Side-chain changes in a minibinder for a PorT family protein

How can a small helical protein hold on to a surface of strands and loops where oily side chains lie among charges and exposed backbone? Burying a nonpolar group is favorable, but a polar group stripped of water needs a new partner. Our target, a PorT family protein from Pedobacter, poses this problem to a 65-residue minibinder. Nothing here is measured; every structure and outcome is computed.

Target sequence: MKKHFIAMVIALLPFCAVKSQINPTIKAGVTFPSISSSQSQDLQDGPGAVDYNMSTSFYVGGTVDFPLSKAFYLQTGAMVIGKGGQNEFYGNKSKIKTFYVEVPVNFLHQFPVGAHKILLGAGPYFAVAFDGSTKLTTSTGQEYNVDMRFGNDYKRADFGLNFVTGVEFAKHLTLNVGYGVGLMNIRVLASDYITDRNNVLSAGLGYRF

Starting binder: DIDEENEKIKKTVMKIYKKLKEKKMSKEDRKKAFKKAQELYLIAVKNKNLGDVLFIIDLMHILQQ

Backbone model:
């Protein structure tokens, strides 16, 4: 199921670009994901859940920009994007690494600046997890790698908002910076007590054909 | 056997959360529960029960406050 879904999404990107006669942008970069955790205010002594701090992962994918006017575009596409986070607690360490296929729908405003363009945008994203694991290090230094069971441990779906900015140089090369703010509690177990949300800071390059 | 152990862990963890939700834990009770949570964490990690591991991590942070 996961491989067929990913293959279908990737295969659709060139078709959409060819039909619309709008050149796609391939993109790749680094992500700095984290997980915001909060606990129910019903629990004794207030918030005790601790955020998973920034870790490092990557993204790769493609987007197309559909013109709405001279200065405004609708951007959509598909990304394989790494999310997760890490924390240290009482001599132990936990590092969560997840991968989603993410579809952004961004509204972009283009600002020409000399020979370059500045892009600024925001919009929702929808994502489906296809892989993930947690690396657990005990206080004695023993390491365990445990596969994530989407549907049991974390939810398979993720939903949120992207804020994106970029610079297009010489009509082809882009520098892209983004921040994704998860709006969905991705926790399955203990979701009545604990809310986890993905956050992803990203930076990367793109090439527009 | 591992299934039985996992169910025991889940029951114990849920019992502690229930007491926290009902605000029925003294500081001494929380110290004892924290030590128990540390024991359960190692068992859950060894058993590769990620759901319980994540749940116990949060529980340990709550109990240490």
């Amino acid at each position: 199921m996961k491989k067929h879904f990913i293959a279908m999404v990737i295969a659709l990107l060139p078709f959409c670009a060819v039909k619309s006669q709008i050149n796609p942008t391939i993109k790749a970069g680094v992500t700095f994901p984290s997980i915001s955790s909060s606990q129910s205010q019903d629990l004794q002594d207030g918030p005790g859940a601790v955020d998973y701090n920034m870790s490092t992962s990557f993204y790769v994918g493609g987007t197309v920009d559909f013109p709405l006017s001279k200065a405004f575009y609708l951007q959509t596409g598909a990304m394989v994007i790494g999310k997760g986070g890490q924390n240290e607690f009482y001599g132990n360490k936990s590092k969560i690494k997840t991968f989603y296929v993410e579809v952004p729908v961004n509204f972009l405003h283009q600002f020409p600046v000399g020979a370059h363009k500045i892009l600024l945008g925001a919009g929702p994203y929808f994502a489906v997890a296809f892989d993930g694991s947690t690396k657990l290090t005990t206080s004695t230094g023993q390491e365990y790698n445990v596969d994530m069971r989407f549907g049991n441990d974390y939810k398979r779906a993720d939903f949120g908002l992207n804020f994106v900015t970029g610079v297009e140089f010489a009509k082809h090369l882009t520098l892209n910076v983004g921040y994704g703010v998860g709006l969905m509690n991705i926790r399955v177990l203990a979701s009545d007590y604990i809310t986890d949300r993905n956050n992803v800071l990203s930076a990367g390059l793109g090439y527009r054909f | 056997d591992i299934d039985e152990e996992n169910e025991k862990i889940k029951k114990t963890v849920m019992k502690i959360y229930k007491k926290l939700k009902e605000k029925k834990m003294s500081k001494e009770d929380r110290k004892k529960a924290f030590k128990k949570a540390q024991e359960l964490y190692l068992i859950a990690v060894k058993n590769k029960n990620l759901g319980d591991v994540l749940f116990i991590i949060d529980l340990m942070h709550i109990l240490q406050q």

Each design is made from the reference, the best binder so far, and compared with it. Changes are always in the binder, and target residues are labelled as such.

Design 1. Q: In helix 3, F55 rests against target L189 and A190, and I62 against target G48. Could F55R/I62Q boost binding?

A: No, it is predicted to reduce binding, and the start remains the reference. The binder cannot be placed reliably, so there are no contacts to interpret. Making two nonpolar contact residues polar may be the cause.

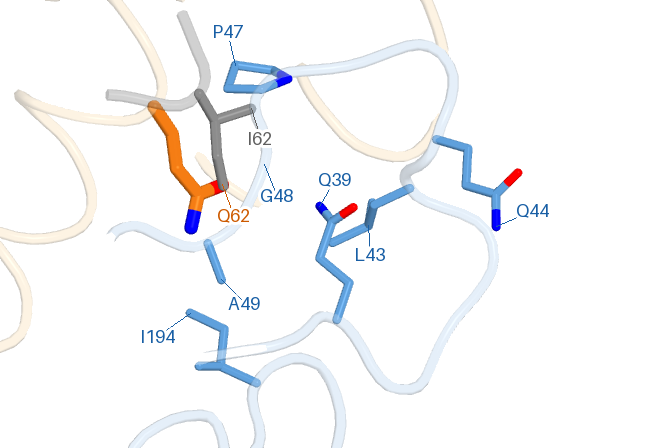
I62Q, with the old side chain gray, the new one orange, and target residues including Q39, L43 and G48 blue. Dashes in these pictures mark polar contacts in a single prediction; the discussion ignores those that don't recur across predictions.

Design 2. Q: Loop residue M25 hydrogen-bonds through its backbone to target Q44, while terminal Q65 grazes target D45 and P47. In which direction does M25L/Q65N shift affinity?

A: Neither; predicted affinity is about unchanged, and the reference stays. L25 keeps the backbone bond, and N65 brushes target P47. Binder R30 trades its salt bridge with target D45 for a bond to that residue's backbone. Neither replaced side chain seems to contribute much here.

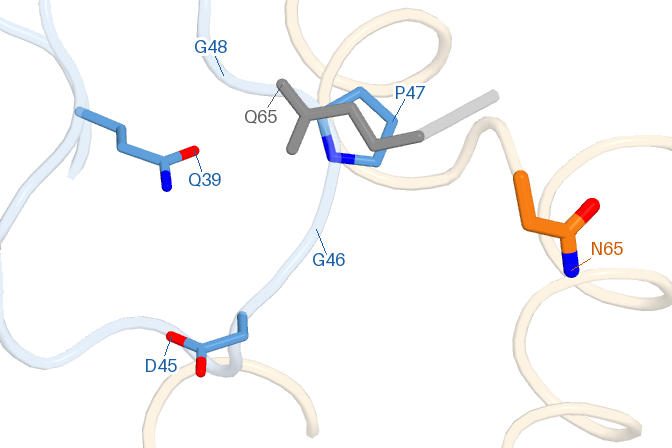
Q65N near target D45, G46 and P47.

Design 3. Q: F55 touches target L189 and A190. H61, also in helix 3, meets target V50, F89 and Y90, hydrogen-bonding to the last. Is it true that F55A/H61G would impair recognition?

A: Not true; modelled recognition improves, and this becomes the reference. A55 still touches target L189, while G61 skims target P47, G48 and V50. In helix 1, binder M14 gains target L189 and A190, and binder Y17 gains target A190. Less bulk may let the binder settle closer, though neither change can be credited alone.

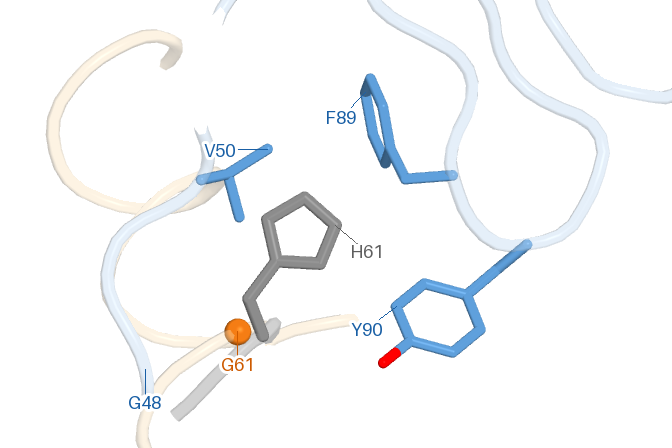
H61G beside target G48, V50, F89 and Y90.

Design 4. Q: L54 in helix 3 leans on target Y154, and its backbone bonds to target R187. Is L54F worth pursuing for binding?

A: Yes, it is predicted to bind better and is carried forward. F54 keeps both interactions and adds target I96 and M148, while binder L50 reaches target V146. The larger ring probably fills nonpolar space that leucine leaves empty.

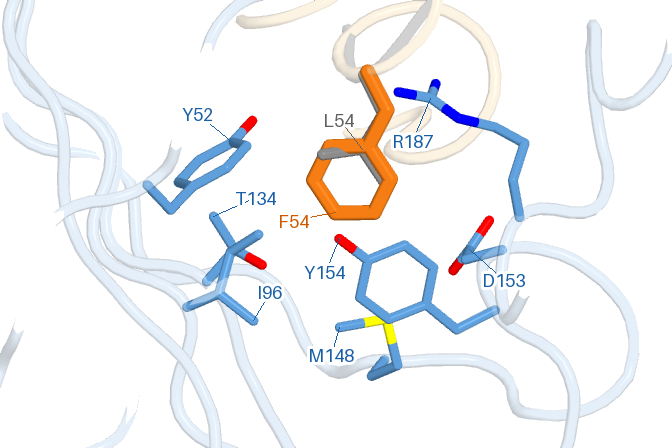
L54F among target I96, M148, Y154 and R187.

Design 5. Q: Y17 in helix 1 lies against target A190, Y193 and I194, and I62 against target Q39 and G48. Up, down or flat: binding after Y17L/I62T?

A: Down, by prediction, so the reference holds. L17 retains only target Y193. T62 touches target L43 and makes a backbone bond with target G48, but binder D58 loses its bond to the backbone of target V50. Lost nonpolar coverage at either position could be responsible.

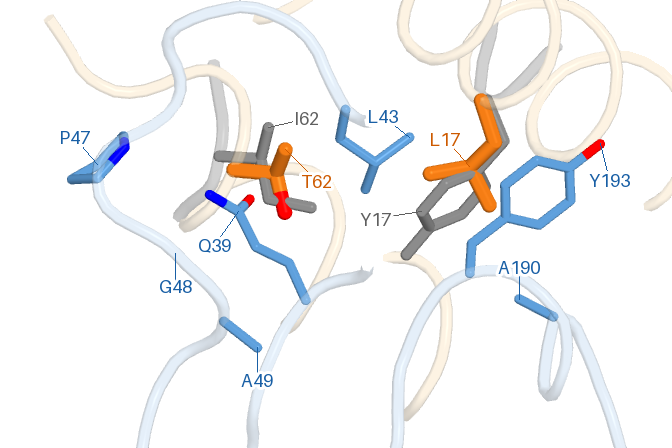
Y17L/I62T with target Q39, L43, G48, A190 and Y193.

Design 6. Q: K48, in the loop before helix 3, touches target V146. What is the expected affinity change for K48R?

A: None to speak of is expected, and the reference keeps lysine. R48 also touches target V146, so one long, positive side chain apparently serves as well as the other.

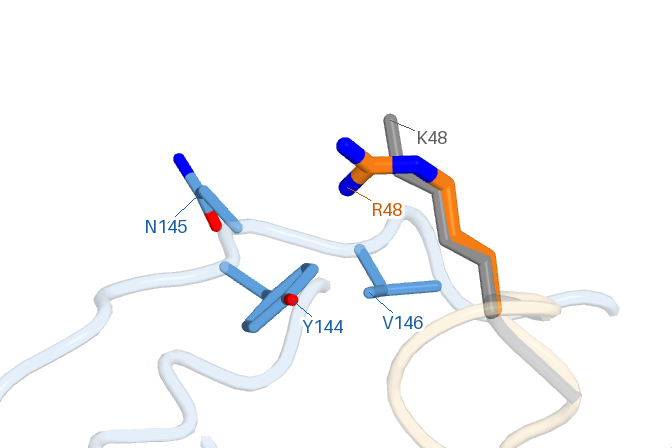
K48R beside target Y144, N145 and V146.

Design 7. Q: K48 contacts target V146, and the backbone of G51, early in helix 3, bonds to target D153. Could K48M/G51M boost binding?

A: No, predicted binding falls sharply, and neither change is kept. No dependable bound arrangement emerges. Methionine may crowd the close approach that glycine allows, although losing the charge at 48 could also matter.

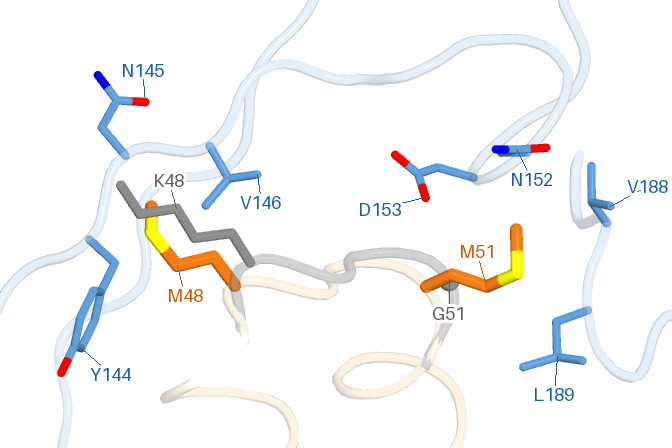
K48M/G51M with target V146, D153, V188 and L189.

Design 8. Q: I57 in helix 3 sits against target V50 and F89. Predict the direction in which I57L shifts affinity.

A: Upward; computed affinity rises, giving a new reference. L57 keeps target F89 and loses target V50, while binder Q64 gains target F89. The contacts hardly explain the gain; leucine's different branching or greater preference for helices may help.

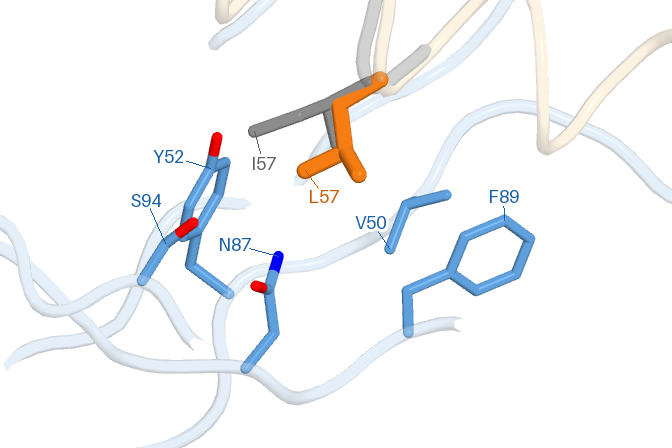
I57L near target V50, Y52 and F89.

Design 9. Q: K48 touches target V146, and D52 in helix 3 only brushes target L189. Statement: K48R/D52L would impair recognition. True?

A: Not true; predicted recognition improves, and both changes join the reference. L52 settles against target L189, while R48 keeps target V146 and bonds to the backbone of target N145. Replacing a carboxylate beside an oily side chain is the likelier benefit, since K48R alone is neutral in design 6, but arginine's new bond may contribute.

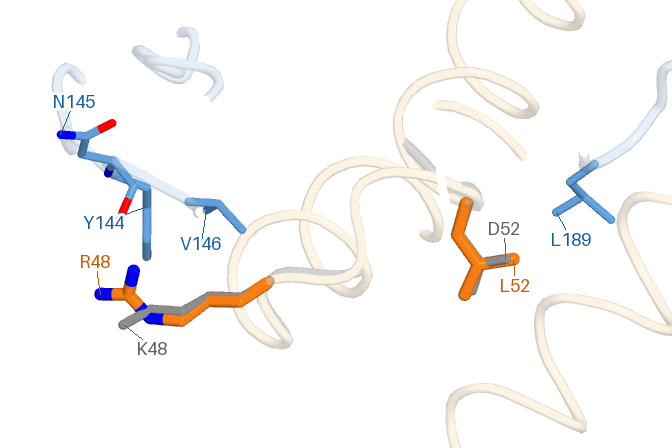
K48R/D52L with target N145, V146 and L189.

Design 10. Q: M25 and G61 both hydrogen-bond through their backbones, to target Q44 and G48 respectively. Is M25L/G61P worth pursuing?

A: No, it is predicted to bind worse and is set aside. P61 meets target V50 and F89, but L25 has no lasting contact. Despite some gains elsewhere, binder L20, R30 and F54 lose hydrogen bonds to target Q44, D45 and R187. Proline, which lacks an amide hydrogen and strains helices, is the likelier cause, given that design 2 tolerates M25L.

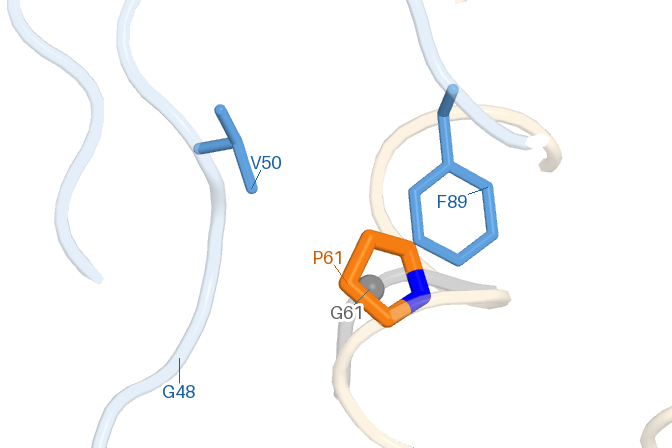
G61P beside target G48, V50 and F89.

Design 11. Q: K46 in helix 2 grazes target Y144, and I62 rests on target Q39 and G48. Up, down or flat after K46L/I62T?

A: Down in modelled binding, so the reference stands. L46 presses against target Y144, and T62 hydrogen-bonds to target Q39 and, by its backbone, to target G48. Binder R48 loses its bond to target N145. Both designs containing I62T decline, suggesting that polar bonds do not replace isoleucine's bulk, though neither isolates that change.

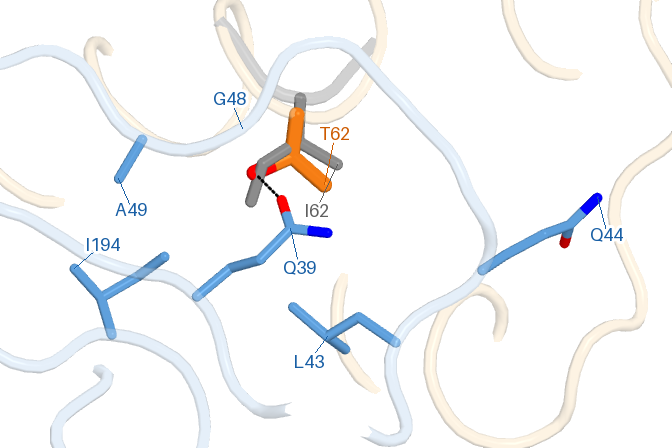
I62T near target Q39, L43 and G48.

Design 12. Q: Y17 covers target A190, Y193 and I194. Q64, in the binder's tail, touches target P47, F89 and Y90, hydrogen-bonding to the last. What affinity change do you expect for Y17F/Q64A?

A: Essentially none is predicted, and the reference is retained. F17 keeps tyrosine's partners, and A64 still touches target P47 and Y90 without the hydrogen bond. The ring at 17 seems to matter more than its hydroxyl, and the bond from 64 looks dispensable.

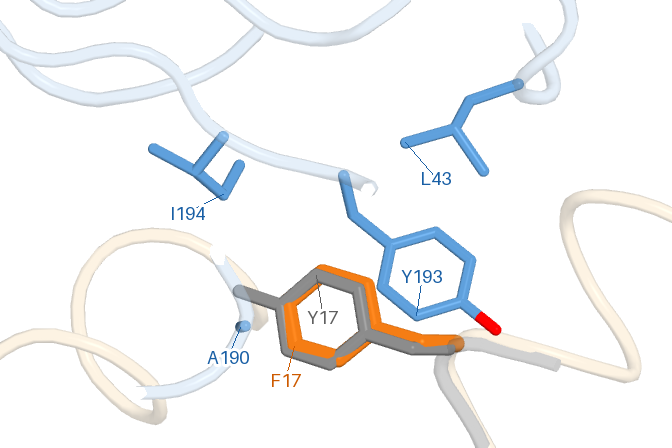
Y17F among target L43, A190, Y193 and I194.

Design 13. Q: At the start of helix 3, L50 nestles among target T134, V146, M148 and D153, and L52 meets target L189. Could L50M/L52V boost binding?

A: No, predicted binding is far weaker, and both changes are dropped. M50 exchanges target M148 for target L136, and V52 still touches target L189. Binder R48 loses its bond to target N145, and binder V53 loses target L136. The new side chains are still nonpolar, so their shapes probably disturb the fit.

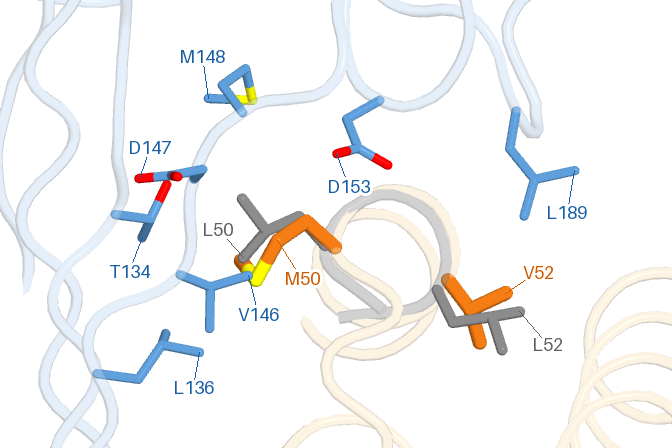
L50M/L52V with target T134, L136, V146, M148 and L189.

Design 14. Q: F34 in helix 2 touches target Y90, and F54 lies among target I96, M148 and Y154. Which way does F34Y/F54R shift affinity?

A: Steeply downward in the prediction, leaving the reference in place. Y34 keeps target Y90. R54 contacts target Y52, hydrogen-bonds to target S37 and the V50 backbone, and forms a salt bridge with target D196, but lies near the positive target R187. Binder L20 and M25 lose their bonds to target Q44. Charge repulsion and the vacated nonpolar pocket probably outweigh the new bonds, though F34Y is not tested separately.

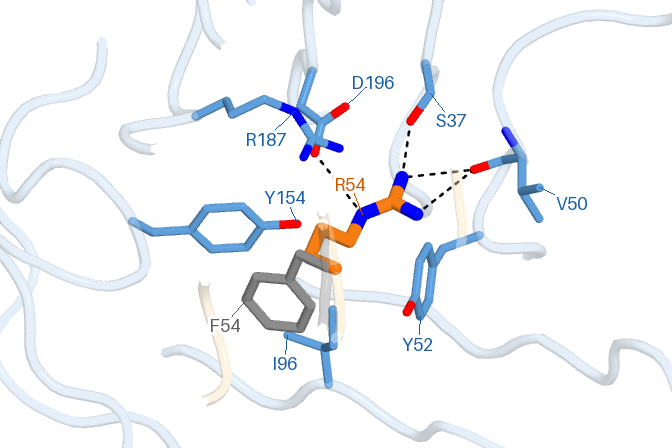
F54R among target S37, I96, Y154, R187 and D196.

Design 15. Q: L50 contacts target T134, V146, M148 and D153. Is it true that L50M alone would impair recognition?

A: True; predicted recognition is impaired, and leucine stays. M50 keeps those partners and adds target L136, while binder M14 loses target L189. These contacts offer no clear explanation, but flexible methionine may cost more to hold still. The larger fall in design 13 suggests that L52V adds its own penalty there.

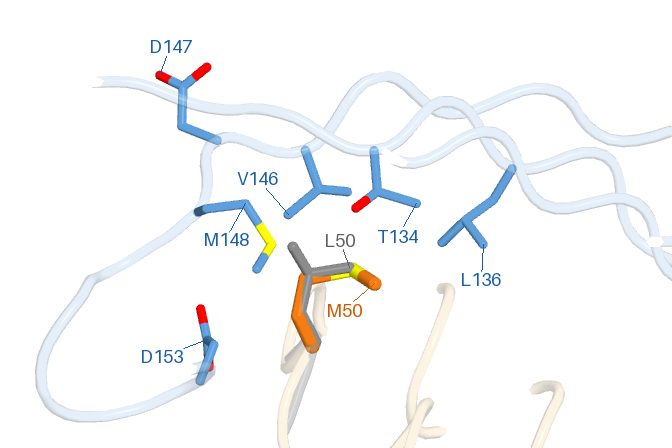
L50M among target T134, L136, V146, M148 and D153.

The best overall is design 9, which carries K48R/D52L/L54F/F55A/I57L/H61G and is predicted to bind far better than the start.

Final binder: DIDEENEKIKKTVMKIYKKLKEKKMSKEDRKKAFKKAQELYLIAVKNRNLGLVFAILDLMGILQQ

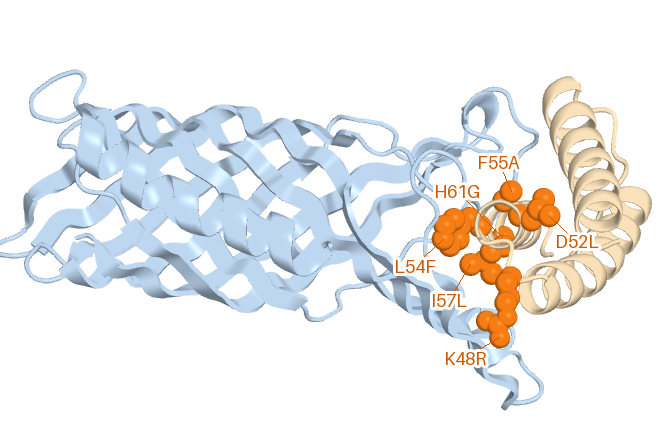
The final complex, with the target pale blue, the binder pale orange and side chains that differ from the start as orange spheres.

So what does this target want? The predictions favor a closely fitted nonpolar face on binder helix 3: leucine at 50 by target V146 and M148, leucine at 52 on target L189, phenylalanine at 54 among target I96, M148 and Y154, and leucine at 57 on target F89. Alanine at 55 and glycine at 61 are favored as a pair. Paired changes also support, less directly, glycine at 51, isoleucine at 62 and an aromatic ring at 17.

Around this face, the best model has a salt bridge from binder D58 to target R187 and backbone bonds to target Q44 and D153, while either lysine or arginine appears acceptable at 48. The predictions disfavor methionine at 50, and combinations that put arginine at 54 or 55, bulk at 51, valine at 52, proline at 61 or a polar side chain at 62.